# Mutating a minibinder against the Vibrio citrate lyase acyl carrier protein

The target is the citrate lyase acyl carrier protein from Vibrio.

Target sequence: MEILQRSYAGTLESSDVLVEVSPASSCSIDVEIISSVEKQFEPAIRNVIMSTLEEMGVSAVRLSVNDKGALDCVIRARVQAAIMRAAKGNHCHQLVWGAI

Starting binder: SRVKRLLRRGKRIAIKMEENGIDEDILIDFISDLLAAYYMYMEGYPDYEVEKALEDLFDEYADEIEEVLQ

Structure prediction before any mutation:
Amino acid sequence: MEILQRSYAGTLESSDVLVEVSPASSCSIDVEIISSVEKQFEPAIRNVIMSTLEEMGVSAVRLSVNDKGALDCVIRARVQAAIMRAAKGNHCHQLVWGAI
Amino acid sequence: SRVKRLLRRGKRIAIKMEENGIDEDILIDFISDLLAAYYMYMEGYPDYEVEKALEDLFDEYADEIEEVLQ
């Protein structure tokens, strides 16, 4: 999946996360995490982000993640939404929910 | 289960929103919250929490949902 433009998803409200996606200048994943929770949670947040990128097949992206205490499920959702917005295309077709 | 029915309904709504040309930002925001509820379910949150999240989502987008389900 190719990132074509800058986009974002989420908010800076309590218990949410604001995710900004932009194209990478090279074939790399660059993730900046700004968190209102203790720094000890940053590695866990990074793991959630990286697993989400892998699941979506993204190999080149710049992410800025501003977390206001979001649950992991919310972080996953906002990362996916920002990527969908940045990649353009049929968004519902790209949803892989398993057999629901 | 009721959670699975609500998740399937949410997916159908998202598909109809896209087919009916609902604003792309609205569609993606709806999908984002729908995905959050899906991941709650997959991570083992109690059914009542997932059901509430989905019901709140459908209430928030009630106008858009009504428009595409007529």

Every structure and outcome here is a computed prediction, not a laboratory measurement.

## Step 1: M40L

Can leucine stand in for Met40, which sits on the binder's second helix and rests against the target's Cys73?

The mutation is predicted to be severely damaging. The binder can no longer be placed reliably on the target, so there are no new contacts to read. Both residues are hydrophobic, which suggests that methionine's reach and flexibility matter. The starting design remains the parent, on which the next mutation is made.

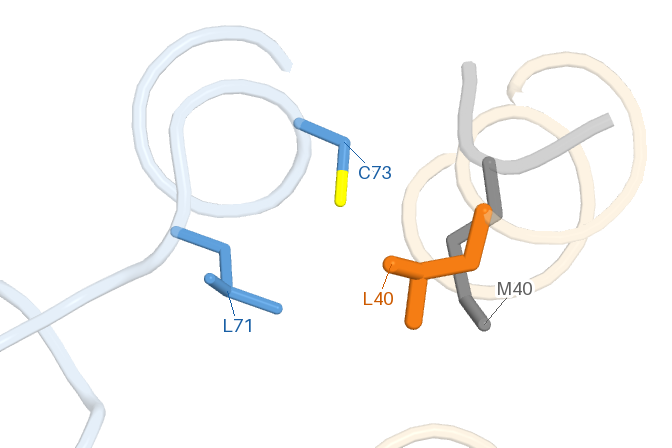
M40L beside target Leu71 and Cys73, with the old side chain gray, the new one orange and target residues blue. The close-ups each come from a single predicted structure, whose polar contacts are dashed; the discussion ignores those that don't recur across predictions.

## Step 2: S32T

Ser32, on the binder's second helix, hydrogen-bonds to the target's Arg78 and Ala77 backbone. What does threonine's extra methyl group do?

It is predicted to diminish binding, and serine stays. Thr32 leans on target Ala77 and Ala81 without making those hydrogen bonds, and binder Asp33 loses its salt bridge to Arg78. The branch may turn the hydroxyl away from its partners.

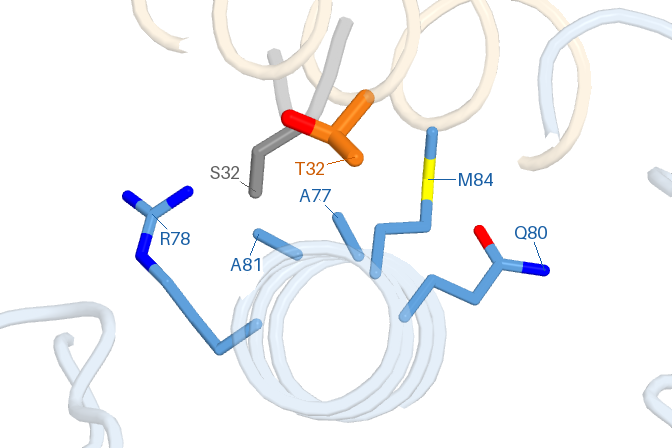
S32T among target Ala77, Arg78 and Ala81.

## Step 3: E18Y

What if tyrosine replaces Glu18, a first-helix binder residue that touches target Asn90 and Cys92 and hydrogen-bonds to the His91 backbone?

The swap is predicted to be tolerated, with no gain, so it is not kept. Tyr18 only grazes target Asn90 and His93. The binder shifts, and its Lys11 finds hydrogen bonds to the target backbone at Trp97 and Ile100, perhaps offsetting the losses.

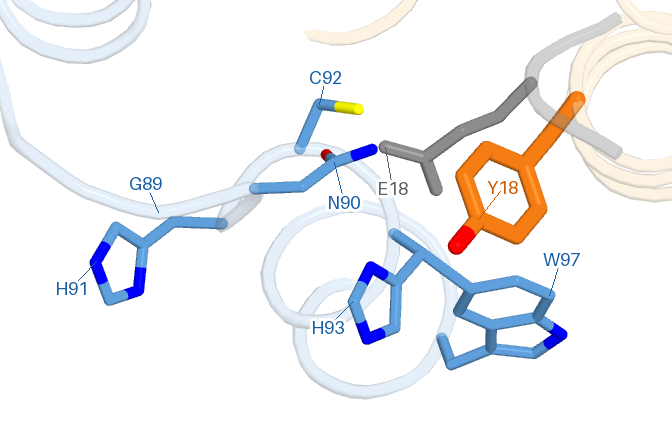
E18Y near target Asn90, His91, Cys92 and His93.

## Step 4: E24P

Binder Glu24 forms a salt bridge with target Lys88 and a hydrogen bond with target His91. How does proline fare in its place?

Predicted binding hardly changes, and the parent stands. Pro24 makes no lasting contact with the target, so those polar interactions look dispensable. Proline often breaks helices, but this position is at the start of the second helix, where it is usually easier to accommodate.

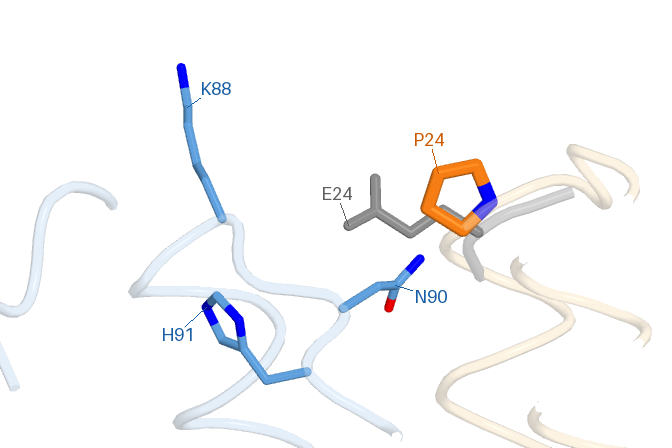
E24P with target Lys88, Asn90 and His91.

## Step 5: I15V

Does it matter if Ile15, lying against target Cys92 from the binder's first helix, shrinks to valine?

Valine is predicted to be tolerated, though it does not displace the parent. Val15 still reaches Cys92, so isoleucine's additional carbon seems to contribute little.

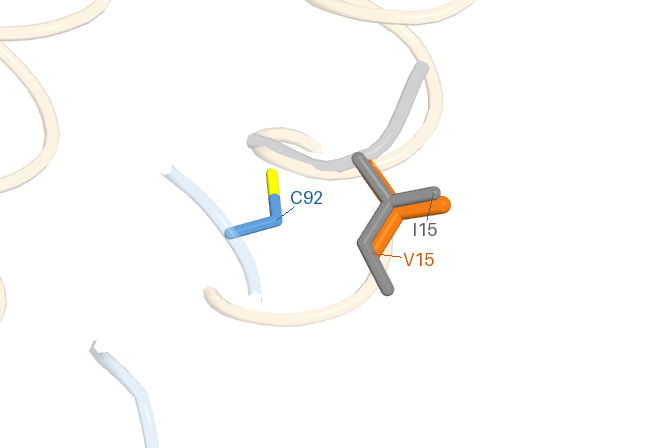
I15V next to target Cys92.

## Step 6: I15K

What happens when the same Ile15, with its nonpolar contact to target Cys92, becomes a charged lysine?

The predicted effect is neutral, and isoleucine is retained. Lys15 has no stable partner on the target. Since the contact can be kept or lost with similar results, this position probably carries little of the interface.

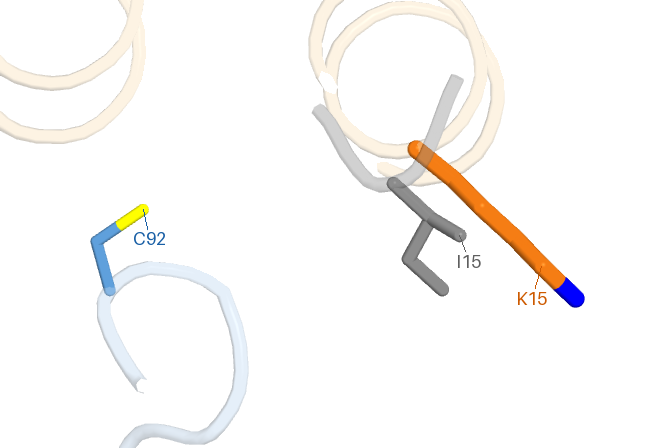
I15K next to target Cys92.

## Step 7: A14V

Ala14, on the binder's first helix, only brushes target Cys92. What comes of enlarging it to valine?

Binding is predicted to stay about level, leaving the parent unchanged. Val14 finds no steady contact. Binder Ile15 and Glu18 let go of Cys92 while binder Lys11 reaches target Ile100, apparently an exchange of minor interactions.

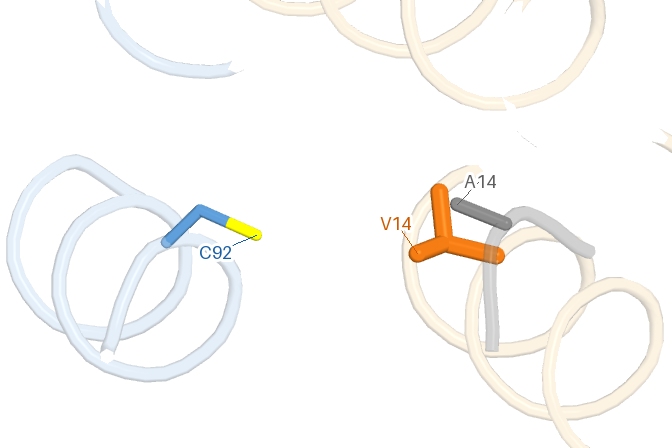
A14V beside target Cys92.

## Step 8: A14L

How does the longer leucine do in place of Ala14 and its faint contact with target Cys92?

It is predicted to be tolerated without benefit, and is set aside. Leu14 just skims target Trp97, and binder Glu18 trades its hydrogen bond to the target's His91 backbone for one to His93. Neither larger residue seems to find a pocket to fill.

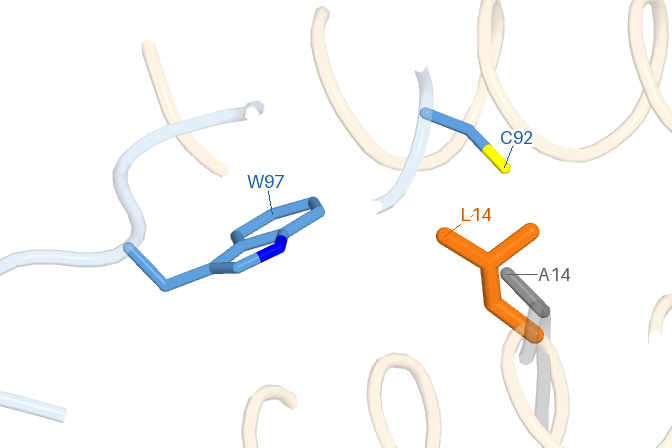
A14L with target Cys92 and Trp97.

## Step 9: A36V

On the binder's second helix, Ala36 lies at the edge of contact with target Cys73, Val74 and Ala77. What does valine do here?

This mutation is predicted to boost binding greatly, and the A36V design becomes the parent. Val36 nestles against Val74 and Ala77. Nearby, binder Tyr39 shifts its packing from target Gln80 to Ala77, and binder Glu43 reaches Cys73. Valine's methyl groups likely fill a gap that alanine leaves over a nonpolar patch of the target helix.

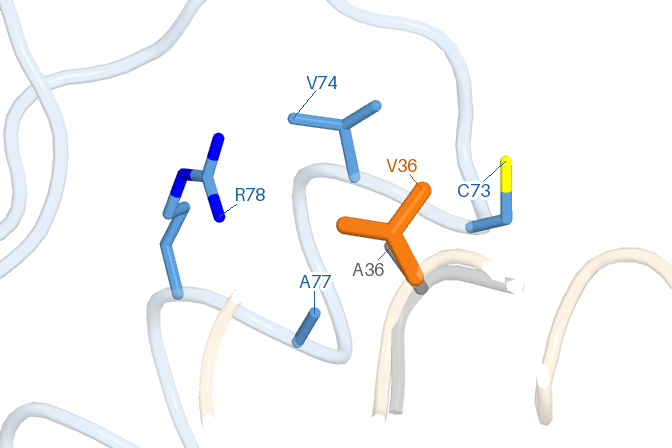
A36V facing target Cys73, Val74, Ala77 and Arg78.

## Step 10: M40N

Can polar asparagine take over the contact between binder Met40 and target Cys73?

A steep loss of binding is predicted, so methionine stays. Asn40 scarcely reaches Cys73, and binder Glu43 loses both its Cys73 contact and its salt bridge to target Arg76. Together with the leucine result, this suggests a need for a long, unbranched, nonpolar side chain.

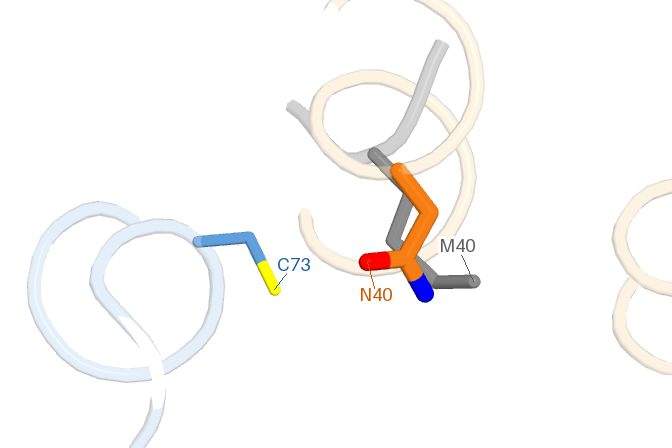
M40N beside target Cys73.

## Step 11: Y38K

Tyr38, on the binder's second helix, lies against target Trp97 and Ile100 and hydrogen-bonds to the Gly98 backbone. What if it becomes lysine?

The change is predicted to be damaging and is dropped. Lys38 hydrogen-bonds to the target backbone at Val96 and Trp97 and still touches Ile100, but the packing against Trp97 is gone. New hydrogen bonds apparently cannot replace the broad surface of a ring.

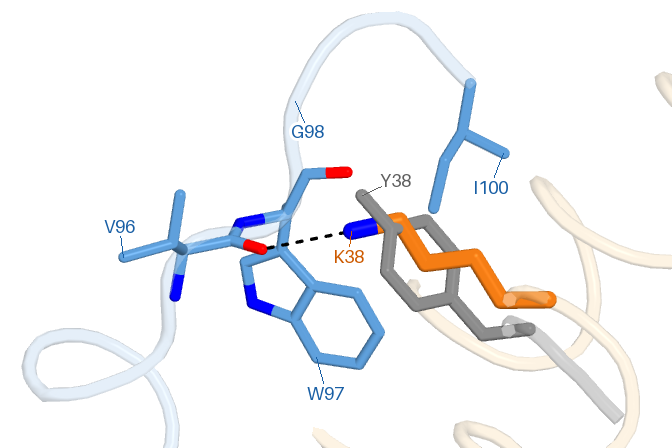
Y38K with target Val96, Trp97, Gly98 and Ile100.

## Step 12: E24D

In the current parent, binder Glu24 touches and hydrogen-bonds to target His91. Does shortening it to aspartate make a difference?

The shorter acid is predicted to be tolerated, with no advantage, and glutamate remains. Asp24 keeps the hydrogen bond but not the packing. As with proline, the position appears undemanding.

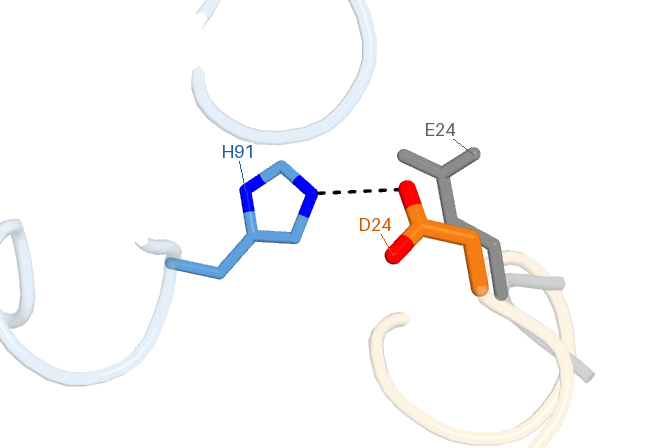
E24D next to target His91.

## Step 13: L35I

Leu35 reaches from the binder's second helix to target Ala77, Gln80 and Leu95. How does its isomer isoleucine compare?

Isoleucine is predicted to diminish binding sharply, so leucine is kept. Ile35 touches the same target residues, and its own contacts do not explain the drop. Farther along, binder Met40 and Glu43 lose target Cys73 and binder Tyr39 loses Ala77. Branching next to the backbone may alter how the helix seats.

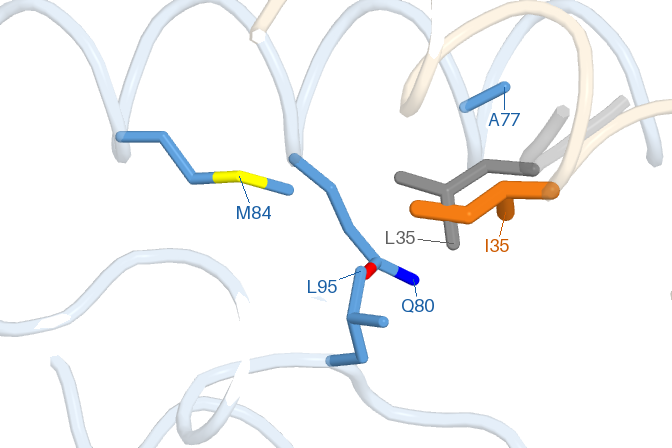
L35I among target Ala77, Gln80, Met84 and Leu95.

## Step 14: D33W

What follows when Asp33, salt-bridged from the binder's second helix to target Arg78, becomes tryptophan?

The mutation is predicted to be damaging and is not carried forward. Trp33 covers target Cys73, Val74 and Ala77, but the salt bridge disappears, as do binder Ser32's hydrogen bond to Arg78 and binder Leu35's contact with Ala77. The added nonpolar contact probably fails to repay those losses.

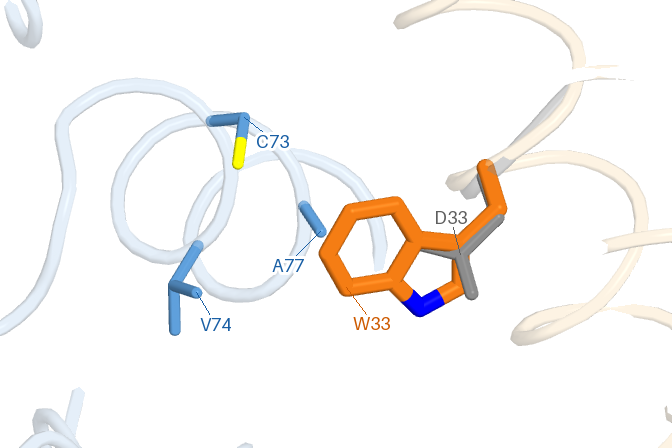
D33W near target Cys73, Val74 and Ala77, with the old binder overlaid on the new pose.

## Step 15: V36T

Binder Val36 sits against target Val74 and Ala77. Can threonine, similar in shape but with a hydroxyl for one methyl, do the same job?

The prediction is that it is highly damaging, and valine stays. Thr36 makes only glancing contacts, and binder Tyr39 slips off Ala77. With alanine seemingly too small and threonine too polar, the patch appears to need both bulk and hydrophobicity.

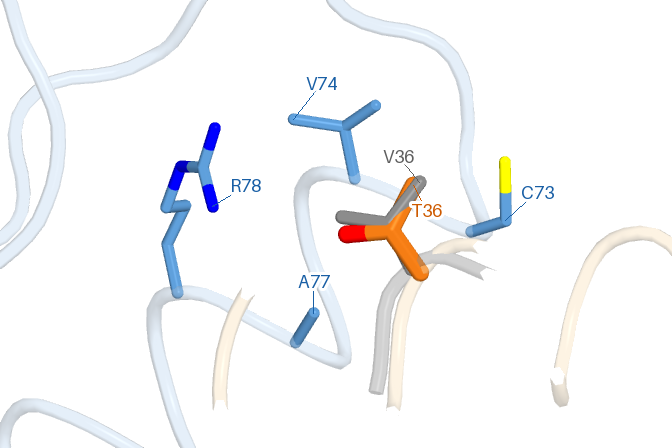
V36T facing target Cys73, Val74, Ala77 and Arg78.

## Step 16: K11R

What does arginine offer in place of Lys11, which lies along target Trp97 from the binder's first helix?

Predicted binding is essentially the same, so the parent holds. Arg11 keeps Trp97 and adds target Ile100, which binder Leu7 gives up. One contact may simply substitute for the other.

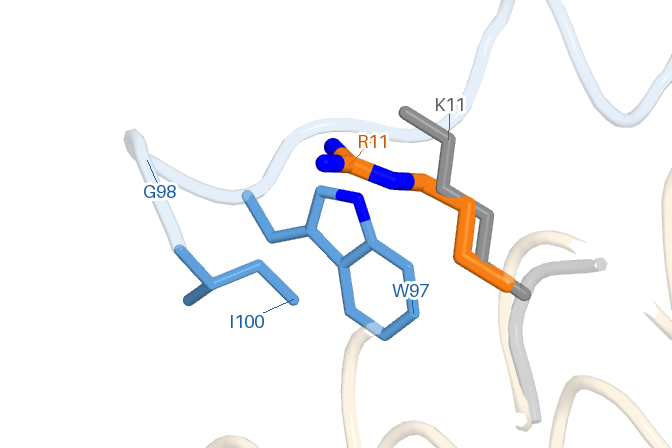
K11R with target Trp97, Gly98 and Ile100.

## Step 17: Y38F

Binder Tyr38 meets target Trp97 and Ile100 and bonds to the Gly98 backbone. What happens with phenylalanine, which lacks its hydroxyl?

Removing the hydroxyl is predicted to diminish binding, and tyrosine is retained. Phe38 rests on target Ala99 and Ile100, with no hydrogen bond or Trp97 contact, while binder Met40 and Glu43 lose target Cys73. Lysine also gives up the Trp97 packing, so ring and hydroxyl may work together to maintain it.

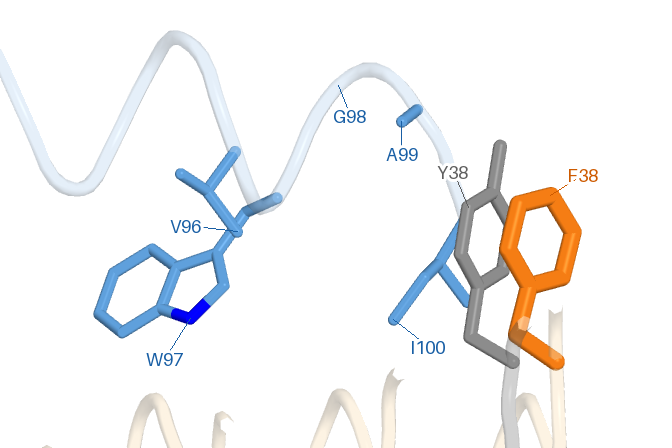
Y38F near target Trp97, Gly98, Ala99 and Ile100.

## Step 18: Y39N

Tyr39, on the binder's second helix, touches target Cys73, Arg76 and Ala77 and hydrogen-bonds to Gln80. How does the smaller asparagine fare?

It is predicted to be advantageous, and this design becomes the parent. Asn39 keeps the Cys73 and Arg76 contacts and the Gln80 bond, and adds a hydrogen bond to the Cys73 backbone. Elsewhere, binder Lys11 engages target Leu95 and binder Tyr41 reaches target Ile100, although binder Tyr38 loses its bond to Gly98. A compact amide, able to donate and accept hydrogen bonds, probably suits this partly polar spot better than a ring.

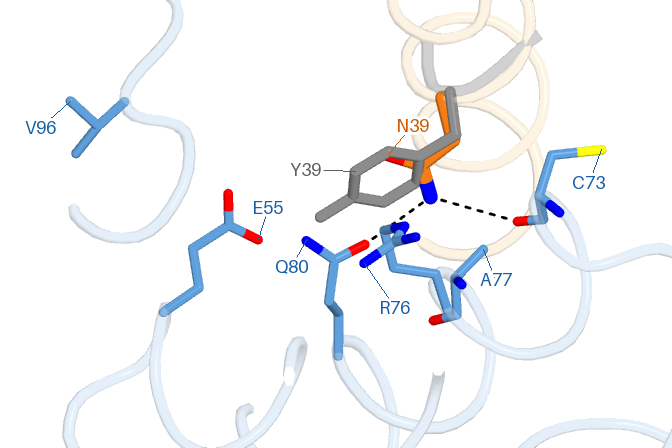
Y39N among target Cys73, Arg76, Ala77 and Gln80.

## Which design comes out best?

The best design carries A36V and Y39N. It is predicted to bind far better than the starting binder, and its interface is modelled with confidence.

Final binder: SRVKRLLRRGKRIAIKMEENGIDEDILIDFISDLLVAYNMYMEGYPDYEVEKALEDLFDEYADEIEEVLQ

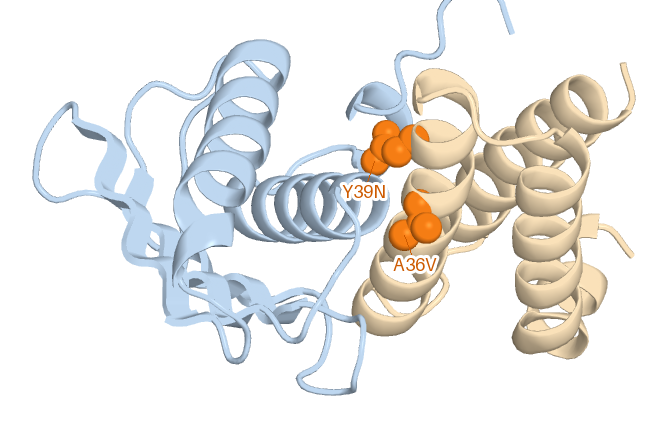
The final complex, with the target pale blue, the binder pale orange and the A36V and Y39N side chains as orange spheres.

## What does this target want from a binder?

The predictions favor a closely fitted second helix lying along the target helix from Cys73 to Arg85. On the binder, that means leucine at 35, a compact hydrophobic valine at 36, a small hydrogen-bonding asparagine at 39 and a long, flexible methionine at 40. They also favor keeping binder Ser32 and Asp33 as polar partners for target Arg78, and binder Tyr38 against target Trp97 and Ile100. Binder Asp25 and Asp29 pair with target Arg85 in the model, though no step tests them.

Binder positions 11, 14, 15, 18 and 24 accept the mutations tried but gain nothing from them. The changes to avoid, by these predictions, are branching next to the backbone at 32 or 35, a bulky ring in place of the acid at 33, a smaller or polar residue at 36, loss of the ring or hydroxyl at 38, and a shorter side chain at 40. In this stretch, even conservative swaps can carry a large predicted cost.